A binder for this site on the DUF2564 domain-containing protein had to cover the ends of helices and the loops beside them, where exposed backbone groups and a few hydrophobic side chains lay among serines, threonines, histidines and glutamates. Burying such a surface costs its polar groups their water, so the chemical problem was to bury hydrophobic area while giving those groups new partners.

Target sequence: MTTRYDSSLQSQNSVSQAQNAVEKLHNAVSSALSHPTGQMIEQAHNRLAHTEQAVRQAGLAENRQAVELAEEMLAEEKSRLASLTSEEGKSNS

Starting antibody Fv: VH: QVQLVQSGAEVKKPGASVKVSCKASGYTFTNYPITWVRQAPGQGLEWMGWIFPRLGKANYAQRLQGRVTMTTDTSTSTAYMELRSLRSDDTAVYYCARLVVIKGDGWDVYLDPWGQGTLVTVSS VL: DIQMTQSPSSLSASVGDRVTITCRASQSVGRYLNWYQQKPGKAPKLLISAASRLQSGVPSRFSGSGSGTDFTLTISSLQPDDFATYYCQQSYDSPLTFGQGTKLEIK

The two are predicted to dock like this:
Amino acid sequence: MTTRYDSSLQSQNSVSQAQNAVEKLHNAVSSALSHPTGQMIEQAHNRLAHTEQAVRQAGLAENRQAVELAEEMLAEEKSRLASLTSEEGKSNS
Amino acid sequence: QVQLVQSGAEVKKPGASVKVSCKASGYTFTNYPITWVRQAPGQGLEWMGWIFPRLGKANYAQRLQGRVTMTTDTSTSTAYMELRSLRSDDTAVYYCARLVVIKGDGWDVYLDPWGQGTLVTVSS
Amino acid sequence: DIQMTQSPSSLSASVGDRVTITCRASQSVGRYLNWYQQKPGKAPKLLISAASRLQSGVPSRFSGSGSGTDFTLTISSLQPDDFATYYCQQSYDSPLTFGQGTKLEIK
Repeated sequence: MTTRYDSSLQSQNSVSQAQNAVEKLHNAVSSALSHPTGQMIEQAHNRLAHTEQAVRQAGLAENRQAVELAEEMLAEEKSRLASLTSEEGKSNS
Repeated sequence: QVQLVQSGAEVKKPGASVKVSCKASGYTFTNYPITWVRQAPGQGLEWMGWIFPRLGKANYAQRLQGRVTMTTDTSTSTAYMELRSLRSDDTAVYYCARLVVIKGDGWDVYLDPWGQGTLVTVSS
Repeated sequence: DIQMTQSPSSLSASVGDRVTITCRASQSVGRYLNWYQQKPGKAPKLLISAASRLQSGVPSRFSGSGSGTDFTLTISSLQPDDFATYYCQQSYDSPLTFGQGTKLEIK
């Protein structure tokens, strides 16, 4: 049985990792929007996948208010990145 | 149909400025960067930079930094490119083109469509 | 900057010939390589994206191949409508750069 301190520290570590991942995602998305090249777009989407995993892991923690903030920030970055990708151009394939 | 229609040809003297417009239709203007490419007579294609209308942020070729400004007016779906301190070697056809990003097997990043081009002649 | 070098700079060919144009990047661009056709007095037209993806409305005699640094555009049976200048262009890194062009003339 984990102590209250142990559970609290594990919860904060998971949330801190998710928050750090979202910050790195924000930078990658900003780079892709400024320089929409194959390299930057790949980096942003790879970062998005890793951040989604980190936020899912944080979602198992007890601190729901901090997790909800990370989830909101993730959703915003995902929306920002999606603004660059279009289904309309695929018709030429 | 997706279309980019550019302003008409211009004749300028060295030291002047030129501003070329590019009106977009048939798609959501703010979702795609507008790229500017020029072509001197009988020469190849030179990337000048791009602007993402949603952000209002532009990035320019290093060689043109300080002389070029790219802007958009989202209310009219129009992109603008202004080139200042013109020299005779700025004589070229100036194209706007839509940058497209699509997911396929990997990512697909290309220019389609292009505007019809705007001839800018710089002469004494 | 990634330099794109096309070969040949120009060529003449007859209707029905198989034509091959090559493009070499100074460093790997993965599959982020596009081909454009430009006819005199007209804007470039996209033919192929992502090295090999043929665009809608482009005749199937056009094909592209390659990845990394070496790329090829092939026209399997040349038609009169194919008289043009062809450009490769990498979209892997900024600045976007074009090859110097290949002028194809019909004999």

All structures were computed, and so was every verdict on whether a change helped, hurt or preserved binding; nothing was measured. HC and LC mark the antibody's heavy and light chains, numbered sequentially along each sequence, and residues without a prefix belong to the target. Each design was built on the running best and compared with it.

The first design combined HC N31→D, HC K103→D and LC Y32→H. HC N31 had grazed S83 and L84, and HC K103 had grazed T85 and K90, while LC Y32 lay against G38 and E42 and hydrogen-bonded to the latter. Predicted affinity was lower. The complex could not be modelled reliably, so the new contacts were unknown. Added negative charge near an acidic stretch of the target may have contributed, as may the loss of the tyrosine.

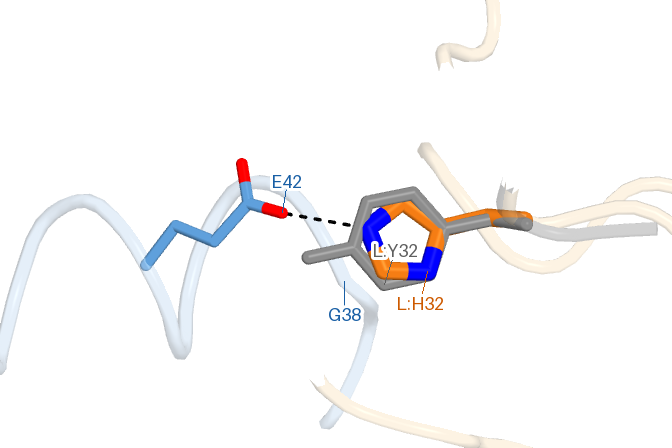
LC Y32→H beside G38 and E42, with the old side chain in gray, the new one in orange and target residues in blue. Only one of the repeated predictions is pictured each time, with dashes for its possible hydrogen bonds; a bond that most other predictions lack is treated as absent in the text.

Next came HC L55→F, HC V100→Y and LC Y32→F. HC L55 had rested on L33, HC V100 had no steady partner, and LC Y32 supplied the hydroxyl for E42. Together they were predicted to weaken binding. Both phenylalanines kept their predecessors' packing and HC Y100 gained a hydrogen bond to S86, but the bond to E42 disappeared. So did the bond from HC W50 to the S34 backbone and the contacts of HC P33 with L84 and HC R54 with S83, suggesting that the added bulk had shifted the fit.

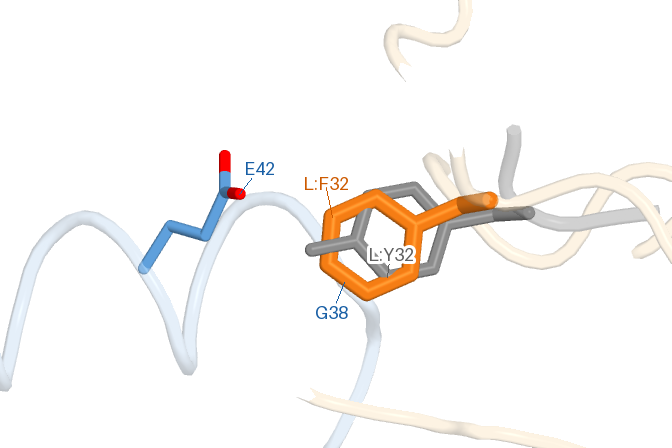
LC Y32→F with G38 and E42.

HC V100→I and LC R53→S, at positions without steady contacts, accompanied LC Y92→R, whose tyrosine had packed against Q39 and used its backbone to hydrogen-bond with T37 and Q39. The set was predicted to be tolerated but was not kept. HC I100 and LC S53 stayed clear of the target, and LC R92 reproduced the tyrosine's contacts, plausibly because backbone bonds depend little on the side chain.

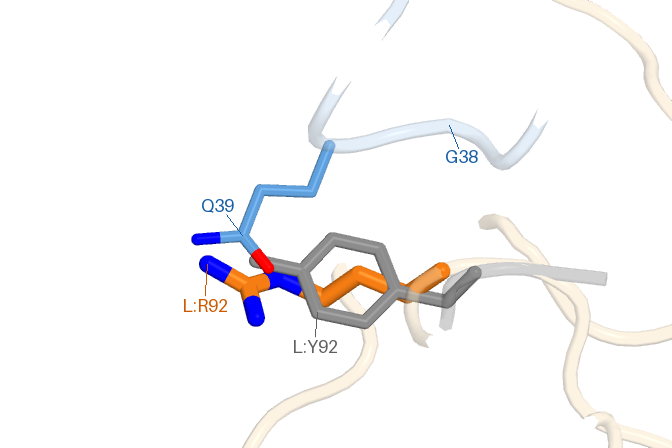
LC Y92→R with G38 and Q39.

HC V109→F enlarged a CDR-H3 residue that had only brushed P36, G38 and I41. Predicted affinity decreased, and no dependable binding geometry emerged. The valine's light contact perhaps concealed a space too tight for a ring.

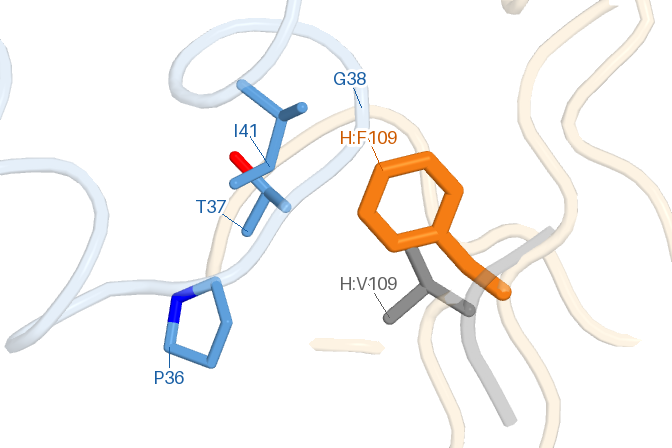
HC V109→F with P36, T37, G38 and I41.

Another design joined HC Y27→G, LC Y32→R and LC S56→D. HC Y27 had skimmed E88, LC Y32 held G38 and E42, and LC S56 had no regular contact. Predicted affinity was about unchanged, and the running best stood. LC R32 formed no salt bridge with E42 and merely grazed G38, while the other new residues made no steady contact. HC Y32 lost S86 and HC P33 lost L84, but HC V101 added a backbone bond to S86, HC W107 reached E42 and HC V109 settled on T37. These gains may have offset the losses.

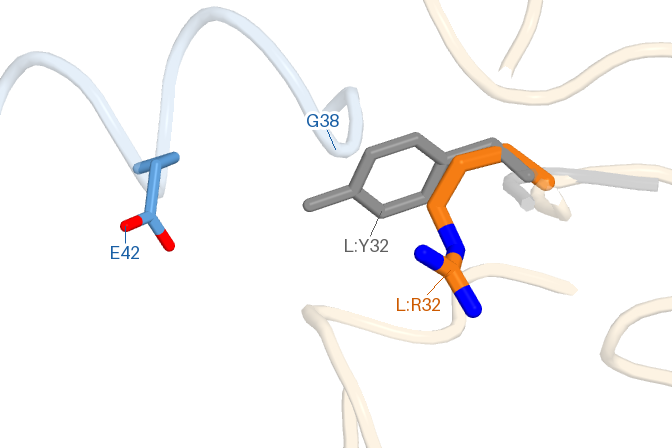
LC Y32→R with G38 and E42.

LC Y32→N, again replacing the partner of G38 and E42, was paired with LC S56→A, away from the target, and LC L96→E, where the leucine had lightly touched T37. This design was inferior by the score. LC N32 only brushed G38 and Q39, LC A56 stayed out of contact, and LC E96 packed on T37. HC W50 gained packing on S34 and HC W107 on E42, but HC Y32 lost its bond to S86. Partly burying a carboxylate without a partner was one possible cost.

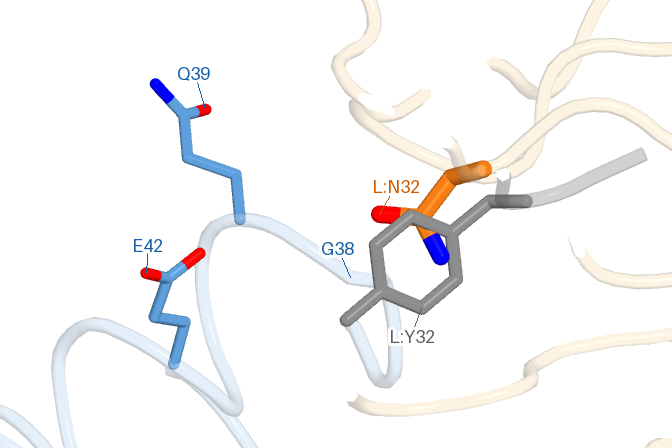
LC Y32→N with G38, Q39 and E42.

HC L99→M and HC I102→Y altered residues lying on P36 and G89, respectively, alongside LC S56→T at a noncontacting position. The combination was predicted to be damaging. Each new residue behaved like the old one, while HC P33 came away from L84 and HC R54 from S83. The altered CDR-H3 may have disturbed neighboring loops without gaining anything itself.

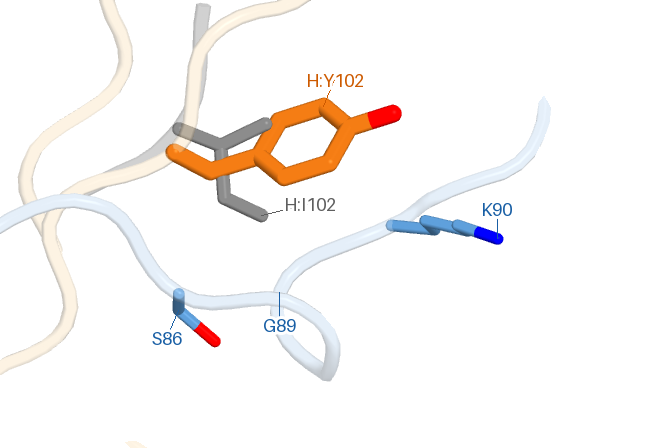
HC I102→Y with S86, G89 and K90.

HC D112→T removed a charge that had barely reached N92, near the target's C-terminus. Predicted affinity held level, and the substitution was not retained. The threonine had no steady contact, suggesting that the original one mattered little.

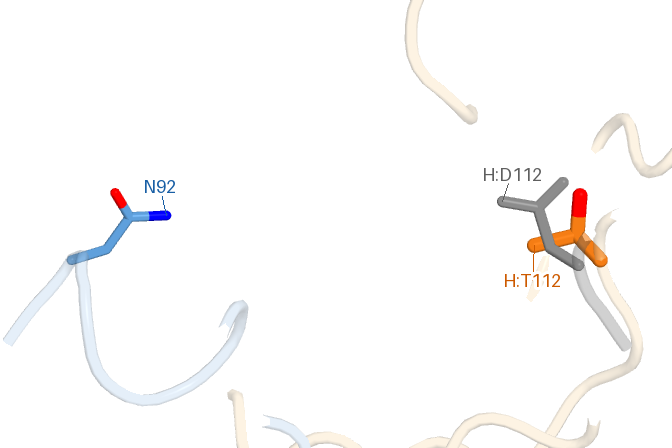
HC D112→T with N92.

The next substitutions were HC G26→E, HC R54→S and HC N59→S. HC G26 had no lasting contact, HC R54 leaned on S83, and HC N59 packed on H35 while hydrogen-bonding to the S34 backbone. Predicted affinity increased, making this the running best. HC S59 preserved the hydrogen bond but gave up H35, and neither HC E26 nor HC S54 engaged the target steadily. The contacts did not explain the gain, and no single substitution could be credited.

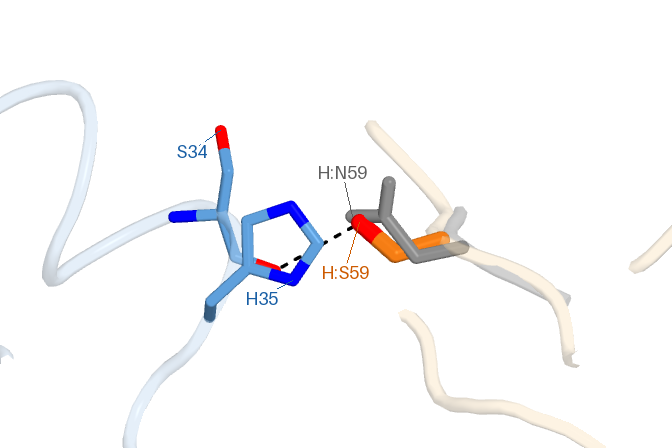
HC N59→S with S34 and H35.

On this background HC I102, now packed against E88, underwent HC I102→R. The substitution was predicted to strengthen binding and was carried forward. The arginine formed a salt bridge with E88, probably suiting that carboxylate better than a hydrocarbon side chain had.

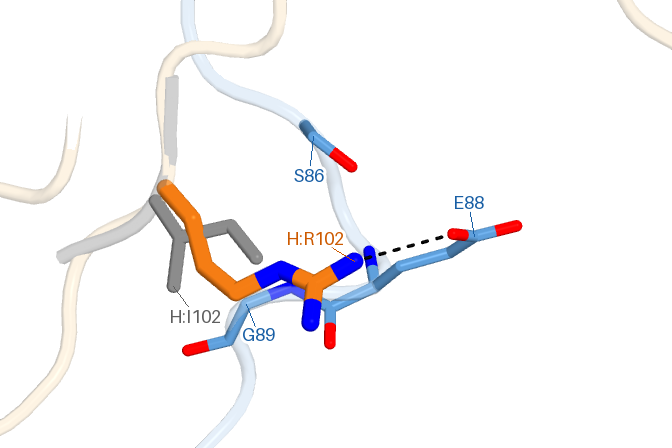
HC I102→R with S86, E88 and G89.

HC Y32→L replaced a CDR-H1 tyrosine that both packed on S86 and hydrogen-bonded to it. Predicted affinity was lower. Leucine kept the packing without the bond; HC P33 also lost L84, HC W107 lost T85, and HC S59 lost its bond to S34. A new salt bridge between HC R98 and E88 evidently did not compensate. The tyrosine may have helped seat this whole edge of the interface.

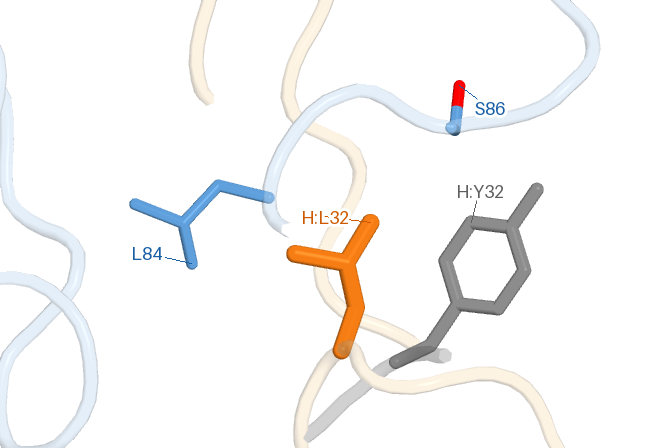
HC Y32→L with L84 and S86.

HC R102→S changed the residue paired with E88. By the score, the result was inferior. Serine only grazed S86, and being short and neutral it could not replace the salt bridge, which supported a role for charge and reach here.

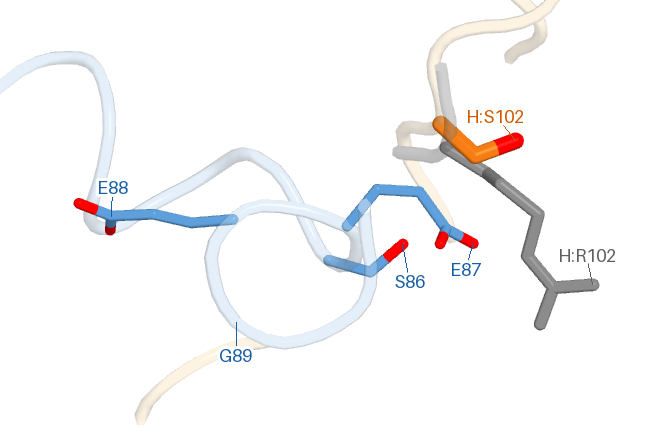
HC R102→S with S86, E87, E88 and G89.

HC Y32→I, HC R102→H and LC Y92→F together changed the partners of S86, E88 and the T37/Q39 pair, respectively. They were predicted to weaken binding. LC F92 retained the tyrosine's contacts, but HC I32 lost hold of the target and HC H102 barely met G89. HC R98 bridged to E88, although the like-charged HC D112 also came close to it, and HC P33 and HC W107 lost L84 and T85. The HC substitutions were the likelier cause, given the earlier results at both positions.

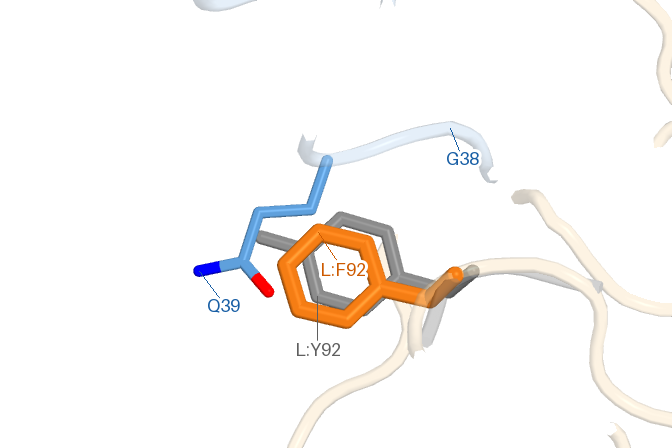
LC Y92→F with G38 and Q39.

HC W107→R exchanged the indole that lay across I41, H45 and T85 for a flexible cation. Predicted affinity was far lower, and the model gave no trustworthy pose. Arginine presumably could not replace a broad ring spanning both segments of the site.

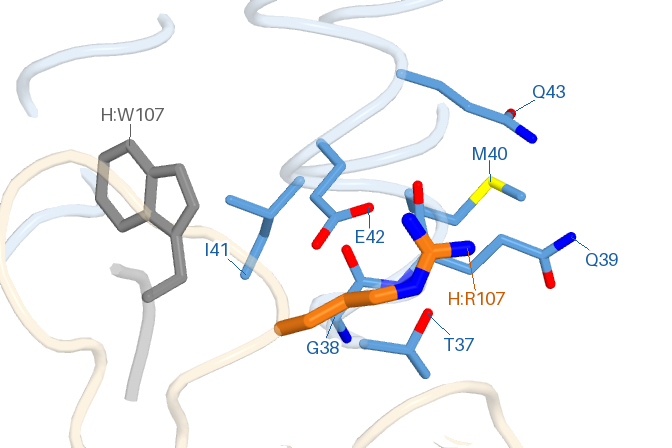
HC W107→R, laid onto the earlier design's pose, with target residues T37 through Q43.

LC S94→E lengthened a CDR-L3 residue that had only skimmed H35 and T37. It was predicted to be advantageous and entered the running best. The glutamate packed on both residues and hydrogen-bonded to H35, so it probably supplied reach and an acceptor suited to the imidazole.

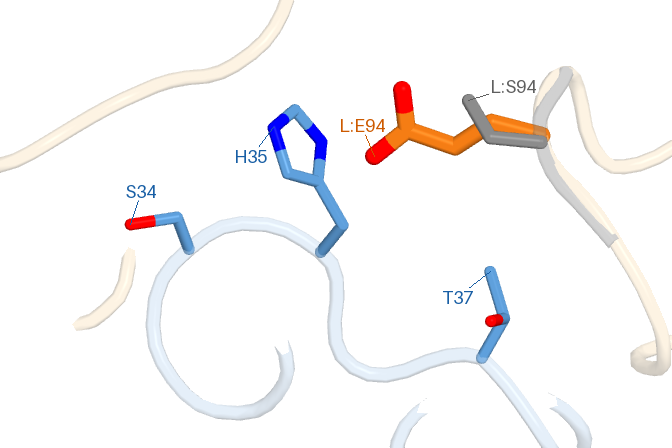
LC S94→E with S34, H35 and T37.

HC P33→I, HC S54→K and LC Y92→W followed. The proline had packed on P36 and L84, the serine had grazed S83, and the tyrosine lay on Q39 with its backbone bonds to T37 and Q39. Predicted affinity was higher, and all three were kept. LC W92 preserved those bonds and spread its packing to G38 and E42. HC I33 retained only P36, HC K54 still just brushed S83, and HC F52 lost L84. The larger indole was a plausible source of the gain, though it was never tested alone.

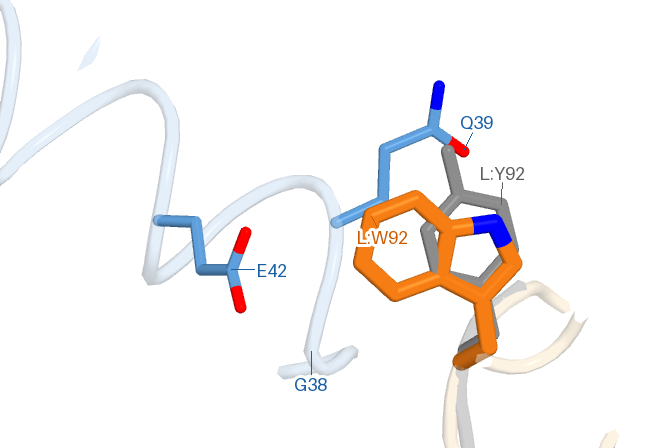
LC Y92→W with G38, Q39 and E42.

That design was the overall best, with a confidently modelled interface and far higher predicted affinity than the start. It carried HC G26→E, HC P33→I, HC R54→K, HC N59→S, HC I102→R, LC Y92→W and LC S94→E.

Final sequences: VH: QVQLVQSGAEVKKPGASVKVSCKASEYTFTNYIITWVRQAPGQGLEWMGWIFPKLGKASYAQRLQGRVTMTTDTSTSTAYMELRSLRSDDTAVYYCARLVVRKGDGWDVYLDPWGQGTLVTVSS VL: DIQMTQSPSSLSASVGDRVTITCRASQSVGRYLNWYQQKPGKAPKLLISAASRLQSGVPSRFSGSGSGTDFTLTISSLQPDDFATYYCQQSWDEPLTFGQGTKLEIK

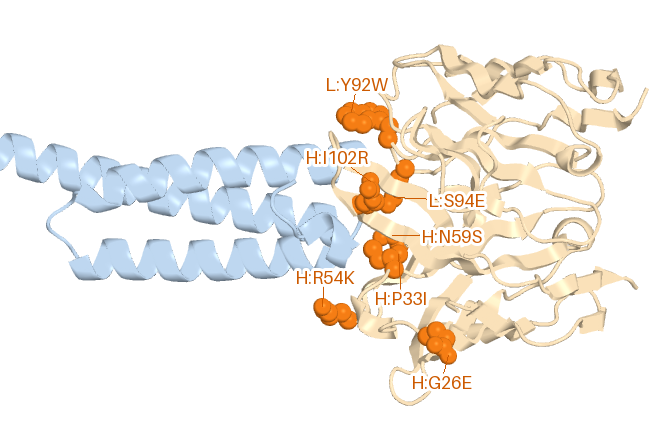
The final complex, with the target in pale blue, the binder in pale orange and side chains differing from the start as orange spheres.

Overall, the predictions favored a binder that gripped the L33–H45 segment with both side chains and backbone. HC W107 provided a broad aromatic over I41, H45 and T85, while hydrophobic HC F52 and HC L55 covered L33, and HC I33 and HC L99 covered P36. HC W50 lay over H35–T37 and, like HC S59, bonded to the S34 backbone. The backbones of LC S91 and LC W92 satisfied T37–Q39, and LC E94 gave H35 an acceptor. LC Y32 offered E42 a ring and a hydroxyl, although one design with arginine there scored about as well.

On the other segment, the predictions favored HC V101 against L84 and the S86 backbone, tyrosine at HC 32, and a long cation at HC 102. Neither the HC Y32 hydrogen bond nor the HC R102 salt bridge appeared in the final model, so those preferences were firmer than their explanations. The changes to avoid, by the same predictions, were arginine at HC 107, a bulky ring at HC 109, an aliphatic residue at HC 32 and a short neutral one at HC 102.